# Side-chain swaps in an antibody Fv against a Nocardiopsis DNA excision repair protein

The starting design was an antibody Fv modelled against a DNA excision repair protein from Nocardiopsis, with its loops lying across a target helix and the neighbouring strands.

Target sequence: MTIWASDNRSGQVREALTMLLSQGVIDDFRIRPDEEFPFHVQVPAGLVPMTEHQAAHFALGATVAHFGRLARGGNGI

Starting design: VH: EVQLVQSGAEVKKPGASVKVSCKASGYTDTVDYMHWVRQAPGQGLEWIGGIRPNTGRTKYRQKFQGRVTMTADTSTSTVYMELSSLRSEDTAVYYCARRVLIEEGEGVTTSIDVWGQGTLVTVSS VL: DVQVTQSPSSLSASVGDRVTITCRSSQSVEPPNVPIDLSWYLHKPGKAPQLLIYEVSDRLSGVPDRFSGSGSGTDFTLTISSLQPEDFATYYCMQSTTLTGTFGQGTKVEIK

The predicted pose of the binder on its target:
């Protein structure tokens, strides 16, 4: 098994983005695998093209932030 | 597989309102967008508006602003389009259409590829 | 306020002909703020519209490879390389976002 076992990470990122979409955290996304920046994520600031690593970090951070708010009740911080 | 089933044909008088329903079968968490499109006799397809059922956010074509209302009931996987102040030129077949995720290999996109069967609305005096 | 102009409005063709339909948008499909799609539909009387091409050139699964889409910016083309009897229909391009859309006027492809 090589470090390249992270090839499944693209599928994990896709699943995370799909969940974020269904929760209303993001408005849309695309995956265009032949591009230098294959992940395109629609956020309030606009469409953001990302590498797999950037999309993984985005999805993790957005997931933690979203469900962290829900766990704390989401009231005025 | 997703199917969209619309309510039956309607006959209305000028000045009335009509409310057309569109129920999604096979609905998933990833279906976020529904569009309404009509075709009047001898005319092309005309986009009316769209709704994000999970948030209730809507966009309407400017021509219909003030006369159209789109709503959603996510507990029944149903969206509605209500058109008020009907005129004879509103006689058309009204379609709902779902924007869906399309996954091919490693790629992901969305497009409108699932359509309801259409609902004929006739406006006559 | 996006406008989409489709050309021609109708054409007559025979089985086996190469058919070309064009679509011009008043707004580029490559703006920086939202994903914009350019798609092509086939529509026959009494049936719902049927998706052929999405994202300018991507053929929907099950659509014959005689259908191809191309273009960029504001100018787009649907090509049918060898017209078949089932292809006589009206064709529409559509420029859309997740919540908005605009159809071209349609191109009626009739048997000669």
């Amino acid at each position: 098994m090589t470090i390249w076992a992270s090839d499944n990470r693209s599928g994990q990122v896709r699943e995370a983005l799909t969940m974020l979409l269904s929760q209303g955290v993001i408005d849309d996304f695309r995956i265009r695998p032949d591009e230098e920046f294959p992940f395109h994520v629609q956020v309030p600031a606009g469409l953001v093209p990302m590498t797999e690593h950037q999309a993984a970090h985005f999805a993790l951070g957005a997931t933690v932030a979203h469900f962290g708010r829900l766990a704390r009740g989401g009231n005025g911080i | 597989e997703v199917q969209l089933v619309q309510s039956g044909a309607e006959v209305k008088k000028p000045g009335a309102s009509v409310k057309v329903s569109c129920k999604a079968s096979g609905y998933t968490d990833t279906v976020d967008y529904m569009h309404w499109v009509r075709q009047a006799p001898g005319q092309g397809l005309e986009w009316i508006g769209g709704i994000r059922p999970n948030t209730g956010r809507t966009k309407y074509r400017q021509k219909f602003q003030g006369r159209v209302t789109m709503t959603a009931d996510t507990s029944t996987s149903t969206v509605y389009m209500e058109l008020s102040s009907l005129r004879s030129e509103d006689t058309a077949v009204y379609y709902c259409a779902r924007r869906v995720l399309i996954e091919e290999g490693e790629g992901v996109t969305t497009s409108i590829d699932v359509w309801g069967q259409g609902t004929l609305v006739t406006v006559s005096s | 306020d996006v406008q989409v102009t489709q050309s021609p409005s109708s054409l007559s063709a025979s089985v086996g002909d190469r058919v070309t339909i064009t679509c011009r948008s008043s707004q580029s499909v490559e703006p920086p703020n939202v994903p914009i799609d350019l798609s092509w539909y086939l529509h026959k009387p009494g049936k719902a519209p049927q998706l052929l091409i999405y994202e300018v050139s991507d053929r929907l699964s099950g659509v014959p490879d005689r259908f191809s889409g191309s273009g960029s910016g504001t100018d787009f083309t649907l090509t049918i390389s060898s017209l078949q009897p089932e292809d006589f229909a009206t064709y529409y391009c559509m420029q859309s976002t997740t919540l908005t859309g605009t159809f071209g006027q349609g191109t009626k492809v009739e048997i000669k």

All structures and outcomes here came from computation, not from an assay. HC and LC mark the binder's heavy and light chains, each numbered sequentially.

In CDR-H3, HC Val108 rested against target Arg14, Phe29 and Ile31 and paired its backbone with that of Ile31. HC Tyr33, Arg52 and Arg57 gathered around target Asp27. LC Glu55 formed salt bridges with target Arg30 and Arg32, while LC Pro35 lay against target Asp28, Gln42 and Leu47. Below, the parent sequence means the best design at that point.

## HC R99Y

HC Arg99, in CDR-H3, had no consistent contact with the target. With tyrosine there, the design was predicted to bind far more weakly. The complex could not be modelled with confidence, so contacts offered no explanation, though the arginine may have supported the loop's shape. It was retained.

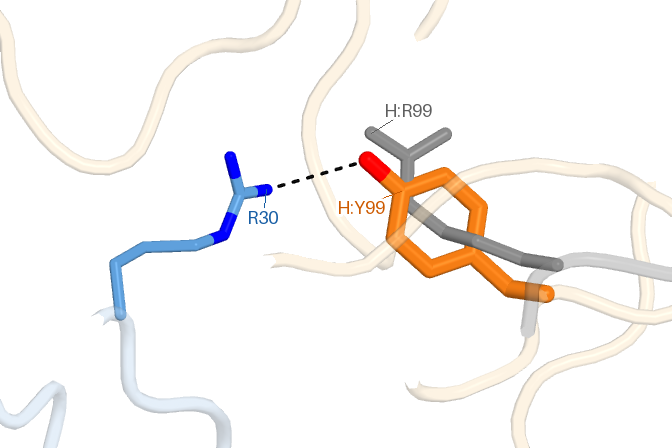
HC R99Y near target Arg30, with the old side chain in gray, the new one in orange and the target in blue. Throughout, dashed lines are the polar contacts of just the one model drawn; a bond that most other predictions lack is treated as absent in the text.

## HC E103W

HC Glu103, further along CDR-H3, only grazed target Arg14. The predicted effect of tryptophan was negative, and the swap was dropped. The ring did settle against Arg14, but that packing probably could not replace the attraction between an acid and a positively charged side chain.

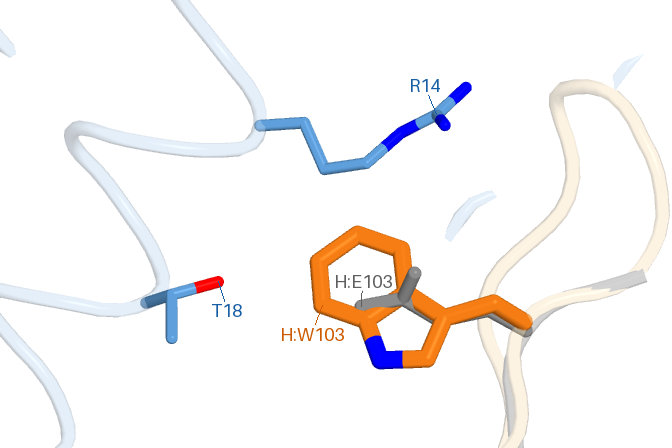
HC E103W with target Arg14 and Thr18.

## HC T110S

This swap removed a methyl group from HC Thr110, a CDR-H3 residue hydrogen bonded to target Arg30. It was predicted to be neutral, so the parent sequence stood. Serine made only marginal contact with target Asp28 and Arg30, suggesting that the hydrogen bond contributed little in this setting.

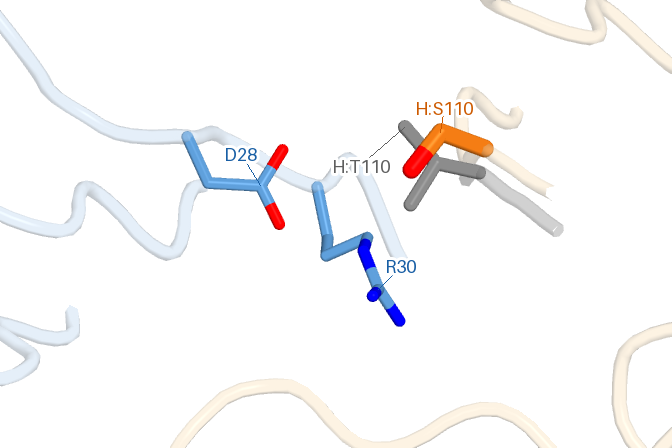
HC T110S beside target Asp28 and Arg30.

## HC T109S

The neighbouring HC Thr109 brushed target Arg30. With serine in its place, predicted binding was stronger, and this design became the parent sequence. Serine touched Arg30 just as lightly, but LC Asn33 now reached target Gly46. The local contacts did not explain the gain; a small shift in how the loops sat was one possibility.

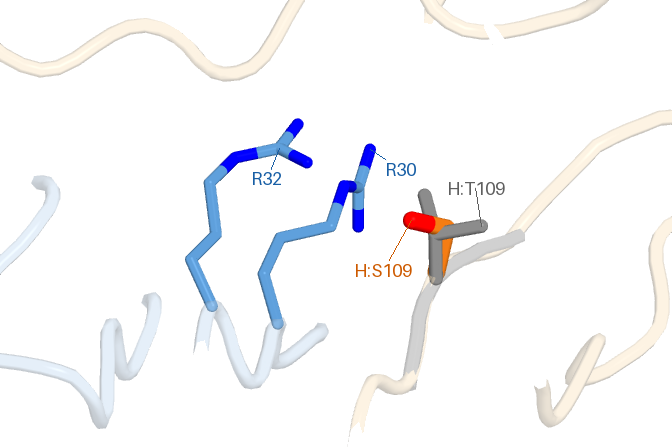
HC T109S with target Arg30 and Arg32.

## HC L101W

HC Leu101 in CDR-H3 lay against target Thr18 and Phe29. The tryptophan design was predicted to bind worse and was set aside. Its ring kept Phe29 but exchanged Thr18 for target Leu21. Elsewhere, HC Val31 met target Ser22 and LC Asn33 left target Gly46, so the added bulk may have nudged the Fv into a poorer fit.

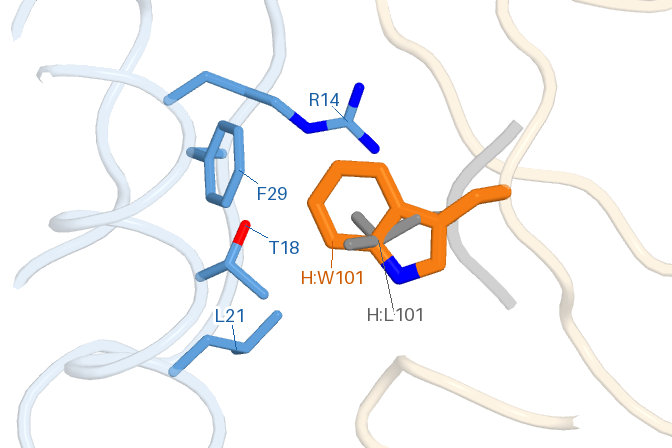
HC L101W among target Arg14, Thr18, Leu21 and Phe29.

## HC T30N

In the parent sequence, HC Thr30 of CDR-H1 leaned on Ser22 in the target helix. Asparagine left predicted binding about the same and was not adopted. It met the same serine, although LC Asn33 lost target Gly46. Either small polar residue seemed adequate here.

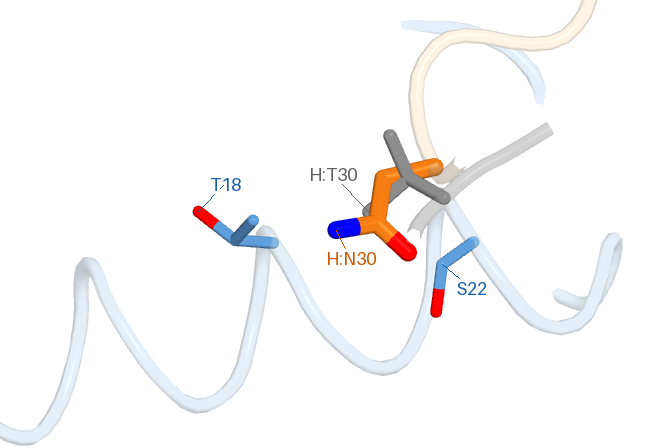
HC T30N near target Thr18 and Ser22.

## HC R52A

HC Arg52 in CDR-H2 hydrogen bonded to the backbone of target Leu21 and Ile26 and formed a salt bridge with Asp27. Cutting it back to alanine was predicted to be deleterious, so arginine stayed.

Alanine had no lasting contact, and HC Tyr33 lost its bond to the target Asp27 backbone. LC Thr98 bonded there instead while leaving target Asp28, and LC Asn33 left target Gly46. Arginine likely suited this site because its long, charged side chain could serve backbone carbonyls and an acid at once.

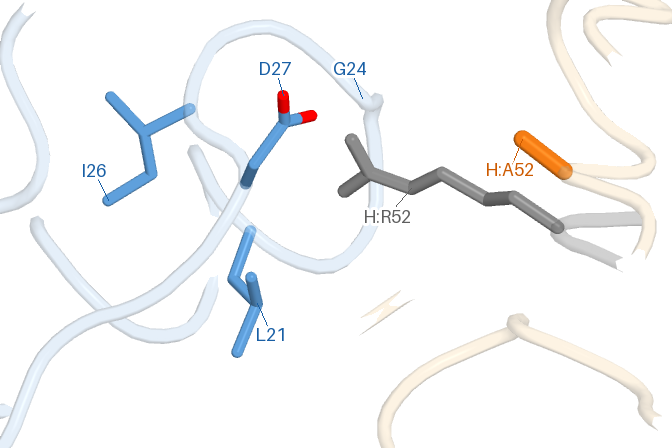
HC R52A with target Leu21, Gly24, Ile26 and Asp27.

## HC G107V

HC Gly107 in CDR-H3 skimmed target Ile31 and Pro33. The predicted effect of valine was negligible, and the parent sequence was kept. Valine lay against target Arg32 and Pro33. Among other shifts, HC Arg99 moved from the like charge of target Arg30 to bond with the Asp27 backbone, while LC Asn33 lost target Gly46. The added contacts may have been offset by the cost of replacing a flexible glycine.

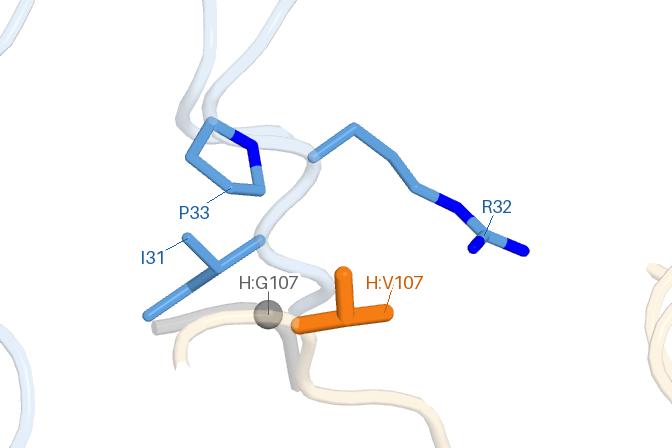
HC G107V beside target Ile31, Arg32 and Pro33.

## HC G107R and LC T98A

This design put arginine at the same lightly engaged glycine, and alanine at LC Thr98, a CDR-L3 residue resting on target Asp28. It was predicted to bind more tightly, and both swaps entered the parent sequence.

HC Arg107 packed against target Arg32 and Pro33 despite sharing the former's charge, and LC Ala98 met target Asp27 and Gln42. HC Arg52 gained target Gly24, LC Leu99 reached Asp27, and HC Arg99 again left target Arg30 for the Asp27 backbone. The HC Tyr33 hydrogen bond and LC Asn33 packing were lost. A closer fit around Asp27 may have helped, but neither swap was tested alone, so neither could take the credit.

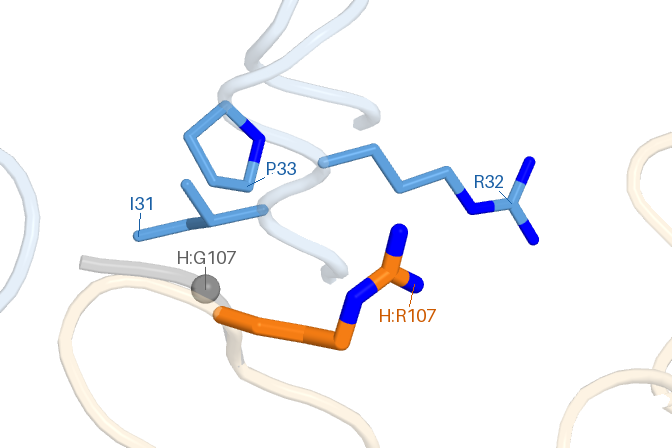
HC G107R with target Ile31, Arg32 and Pro33.

## HC R57H

HC Arg57 in CDR-H2 formed a salt bridge with target Asp27. Predicted binding was essentially unchanged with histidine, which was not carried forward. The new side chain made no stable contact. The bridge appeared dispensable, perhaps because HC Arg52 already paired with that acid.

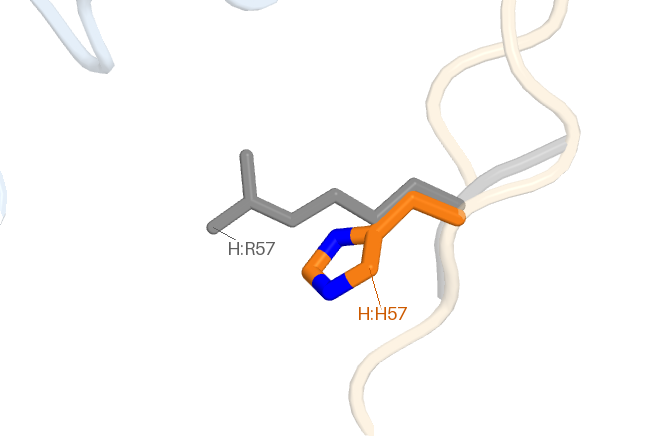
HC R57H, with the old binder laid onto the new pose and no target residue near enough to draw.

## HC V108L

HC Val108 sat against target Arg14, Phe29 and Ile31, with a backbone hydrogen bond to Ile31. The leucine design was predicted to bind more weakly, so valine remained. Leucine preserved all those contacts, but HC Leu101 came away from target Thr18 and Phe29. The longer side chain probably crowded its neighbour off their shared surface.

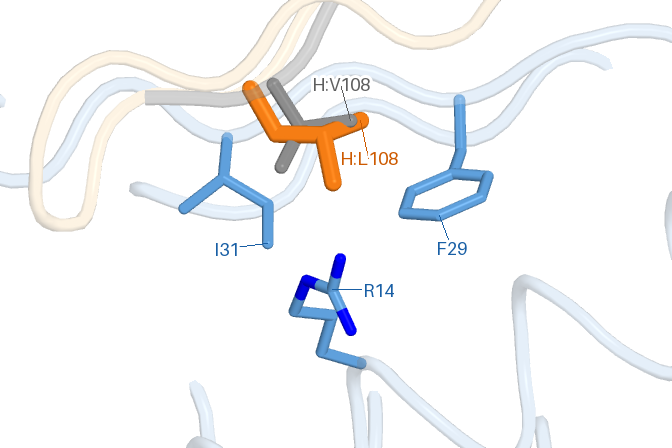
HC V108L against target Arg14, Phe29 and Ile31.

## LC P35L

By this point, LC Pro35 in CDR-L1 rested only on target Leu47. Leucine was predicted to be beneficial and joined the parent sequence. It kept Leu47, added target Asp28, Phe29 and Arg30, and made a backbone hydrogen bond to Gln42.

HC Ser109 now bonded to target Arg30, and HC Tyr33 regained the Asp27 backbone. In exchange, HC Arg99 left that backbone for the vicinity of Arg30, HC Leu101 lost target Thr18, and LC Leu99 lost Asp27. Leucine likely helped by reaching further across the strands and by supplying the backbone NH that proline lacks.

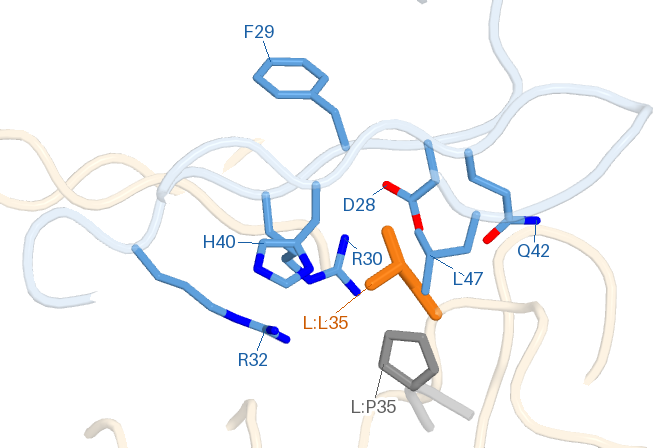
LC P35L, with the old binder laid onto the new pose, among target Asp28, Phe29, Arg30, Gln42 and Leu47.

## HC S109V

HC Ser109 entered this design hydrogen bonded to target Arg30. Valine was predicted to bind about equally well, and serine was kept. Packing against Arg30 replaced the bond. HC Thr110 also gained a backbone bond to Arg30 and LC Ala98 met target Asp28, while LC Glu55 lost its packing against Arg30. These changes plausibly cancelled out.

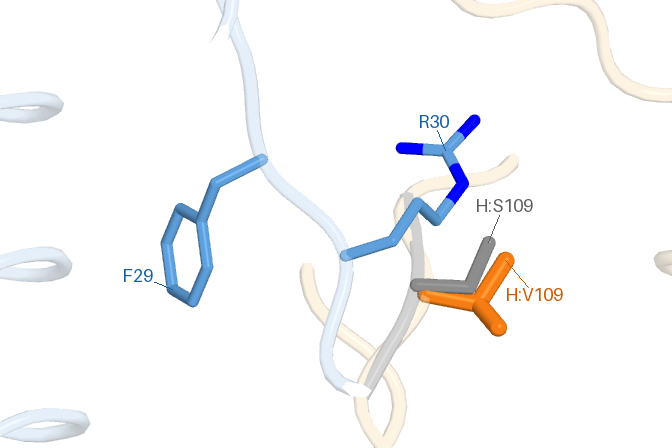
HC S109V beside target Phe29 and Arg30.

## HC R57K and LC E30D

Both swaps preserved charge, one at HC Arg57, which paired with target Asp27, and one at LC Glu30 in CDR-L1, which had no regular target partner. Together they were predicted to be neutral, and neither was kept. Neither new residue held a target contact, again suggesting that this salt bridge mattered little.

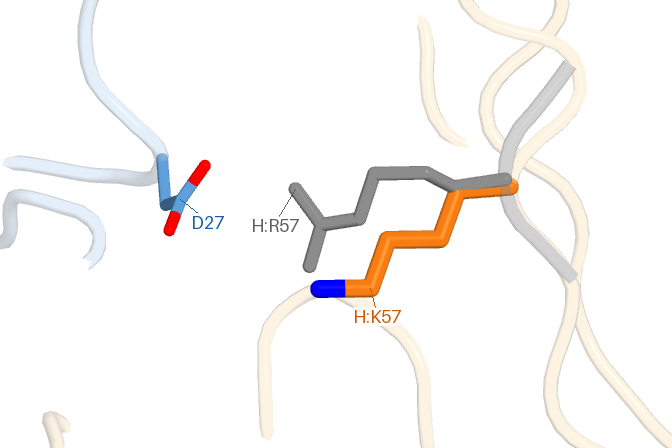
HC R57K near target Asp27.

## HC R57Y and LC V34T

Here tyrosine replaced HC Arg57 opposite target Asp27, and threonine replaced LC Val34, which lay against target Gln42 from CDR-L1. Predicted binding stayed level, leaving the parent sequence in place. Tyrosine found no steady partner, and threonine only grazed target Gln42 and Leu47. Both original contacts seemed secondary, although opposing effects could not be excluded.

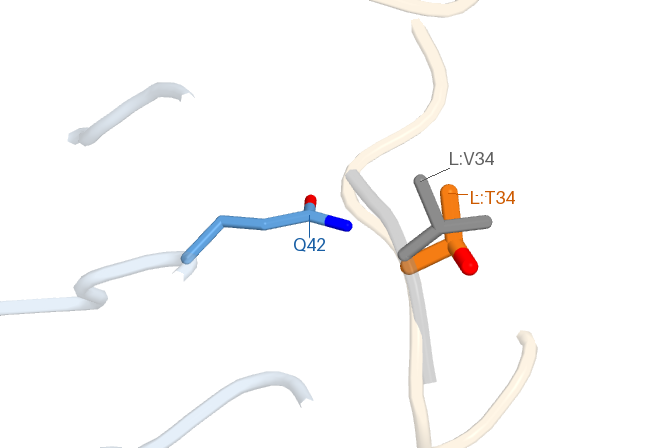
LC V34T beside target Gln42.

## The best design and what this target wants

The best design carried HC G107R, HC T109S, LC P35L and LC T98A, and was predicted to bind far more tightly than the start.

Final design: VH: EVQLVQSGAEVKKPGASVKVSCKASGYTDTVDYMHWVRQAPGQGLEWIGGIRPNTGRTKYRQKFQGRVTMTADTSTSTVYMELSSLRSEDTAVYYCARRVLIEEGERVSTSIDVWGQGTLVTVSS VL: DVQVTQSPSSLSASVGDRVTITCRSSQSVEPPNVLIDLSWYLHKPGKAPQLLIYEVSDRLSGVPDRFSGSGSGTDFTLTISSLQPEDFATYYCMQSTALTGTFGQGTKVEIK

Its interface was modelled with confidence. In that model, HC Arg107 formed a salt bridge with target Asp34, HC Glu103 formed one with target Arg14, and LC Asn33 paired backbones with target Leu47.

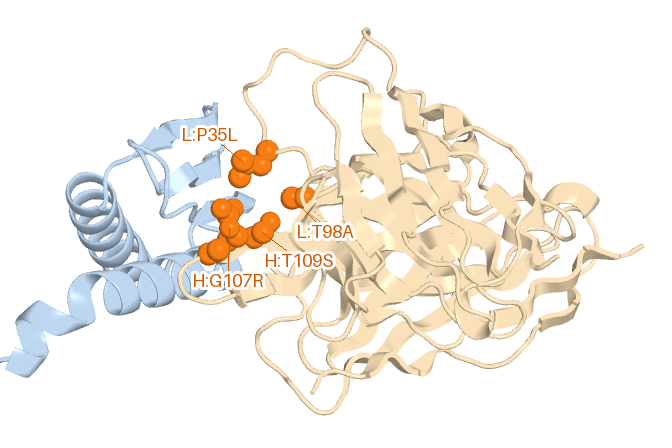
The final complex, with the target in pale blue, the binder in pale orange and side chains changed from the start as orange spheres.

The predictions favored aliphatic side chains of the proper size around target Phe29: valine at HC 108, leucine at HC 101 and leucine at LC 35, with backbone hydrogen bonds to target Ile31 and Gln42. Around that patch they favored complementary charge, notably HC Arg52 at target Asp27 and HC Glu103 near target Arg14. LC Glu55 paired with target Arg30 and Arg32 but was never varied.

They also preferred serine to threonine at HC 109, although valine later matched serine, and they favored HC Arg107 together with LC Ala98. HC 30, 57 and 110 tolerated the swaps tried.

The changes to avoid, by these predictions, were tryptophan at HC 101 or 103, leucine at HC 108, alanine at HC 52 and, above all, tyrosine in place of HC Arg99, a residue whose starting contacts gave no warning of its sensitivity.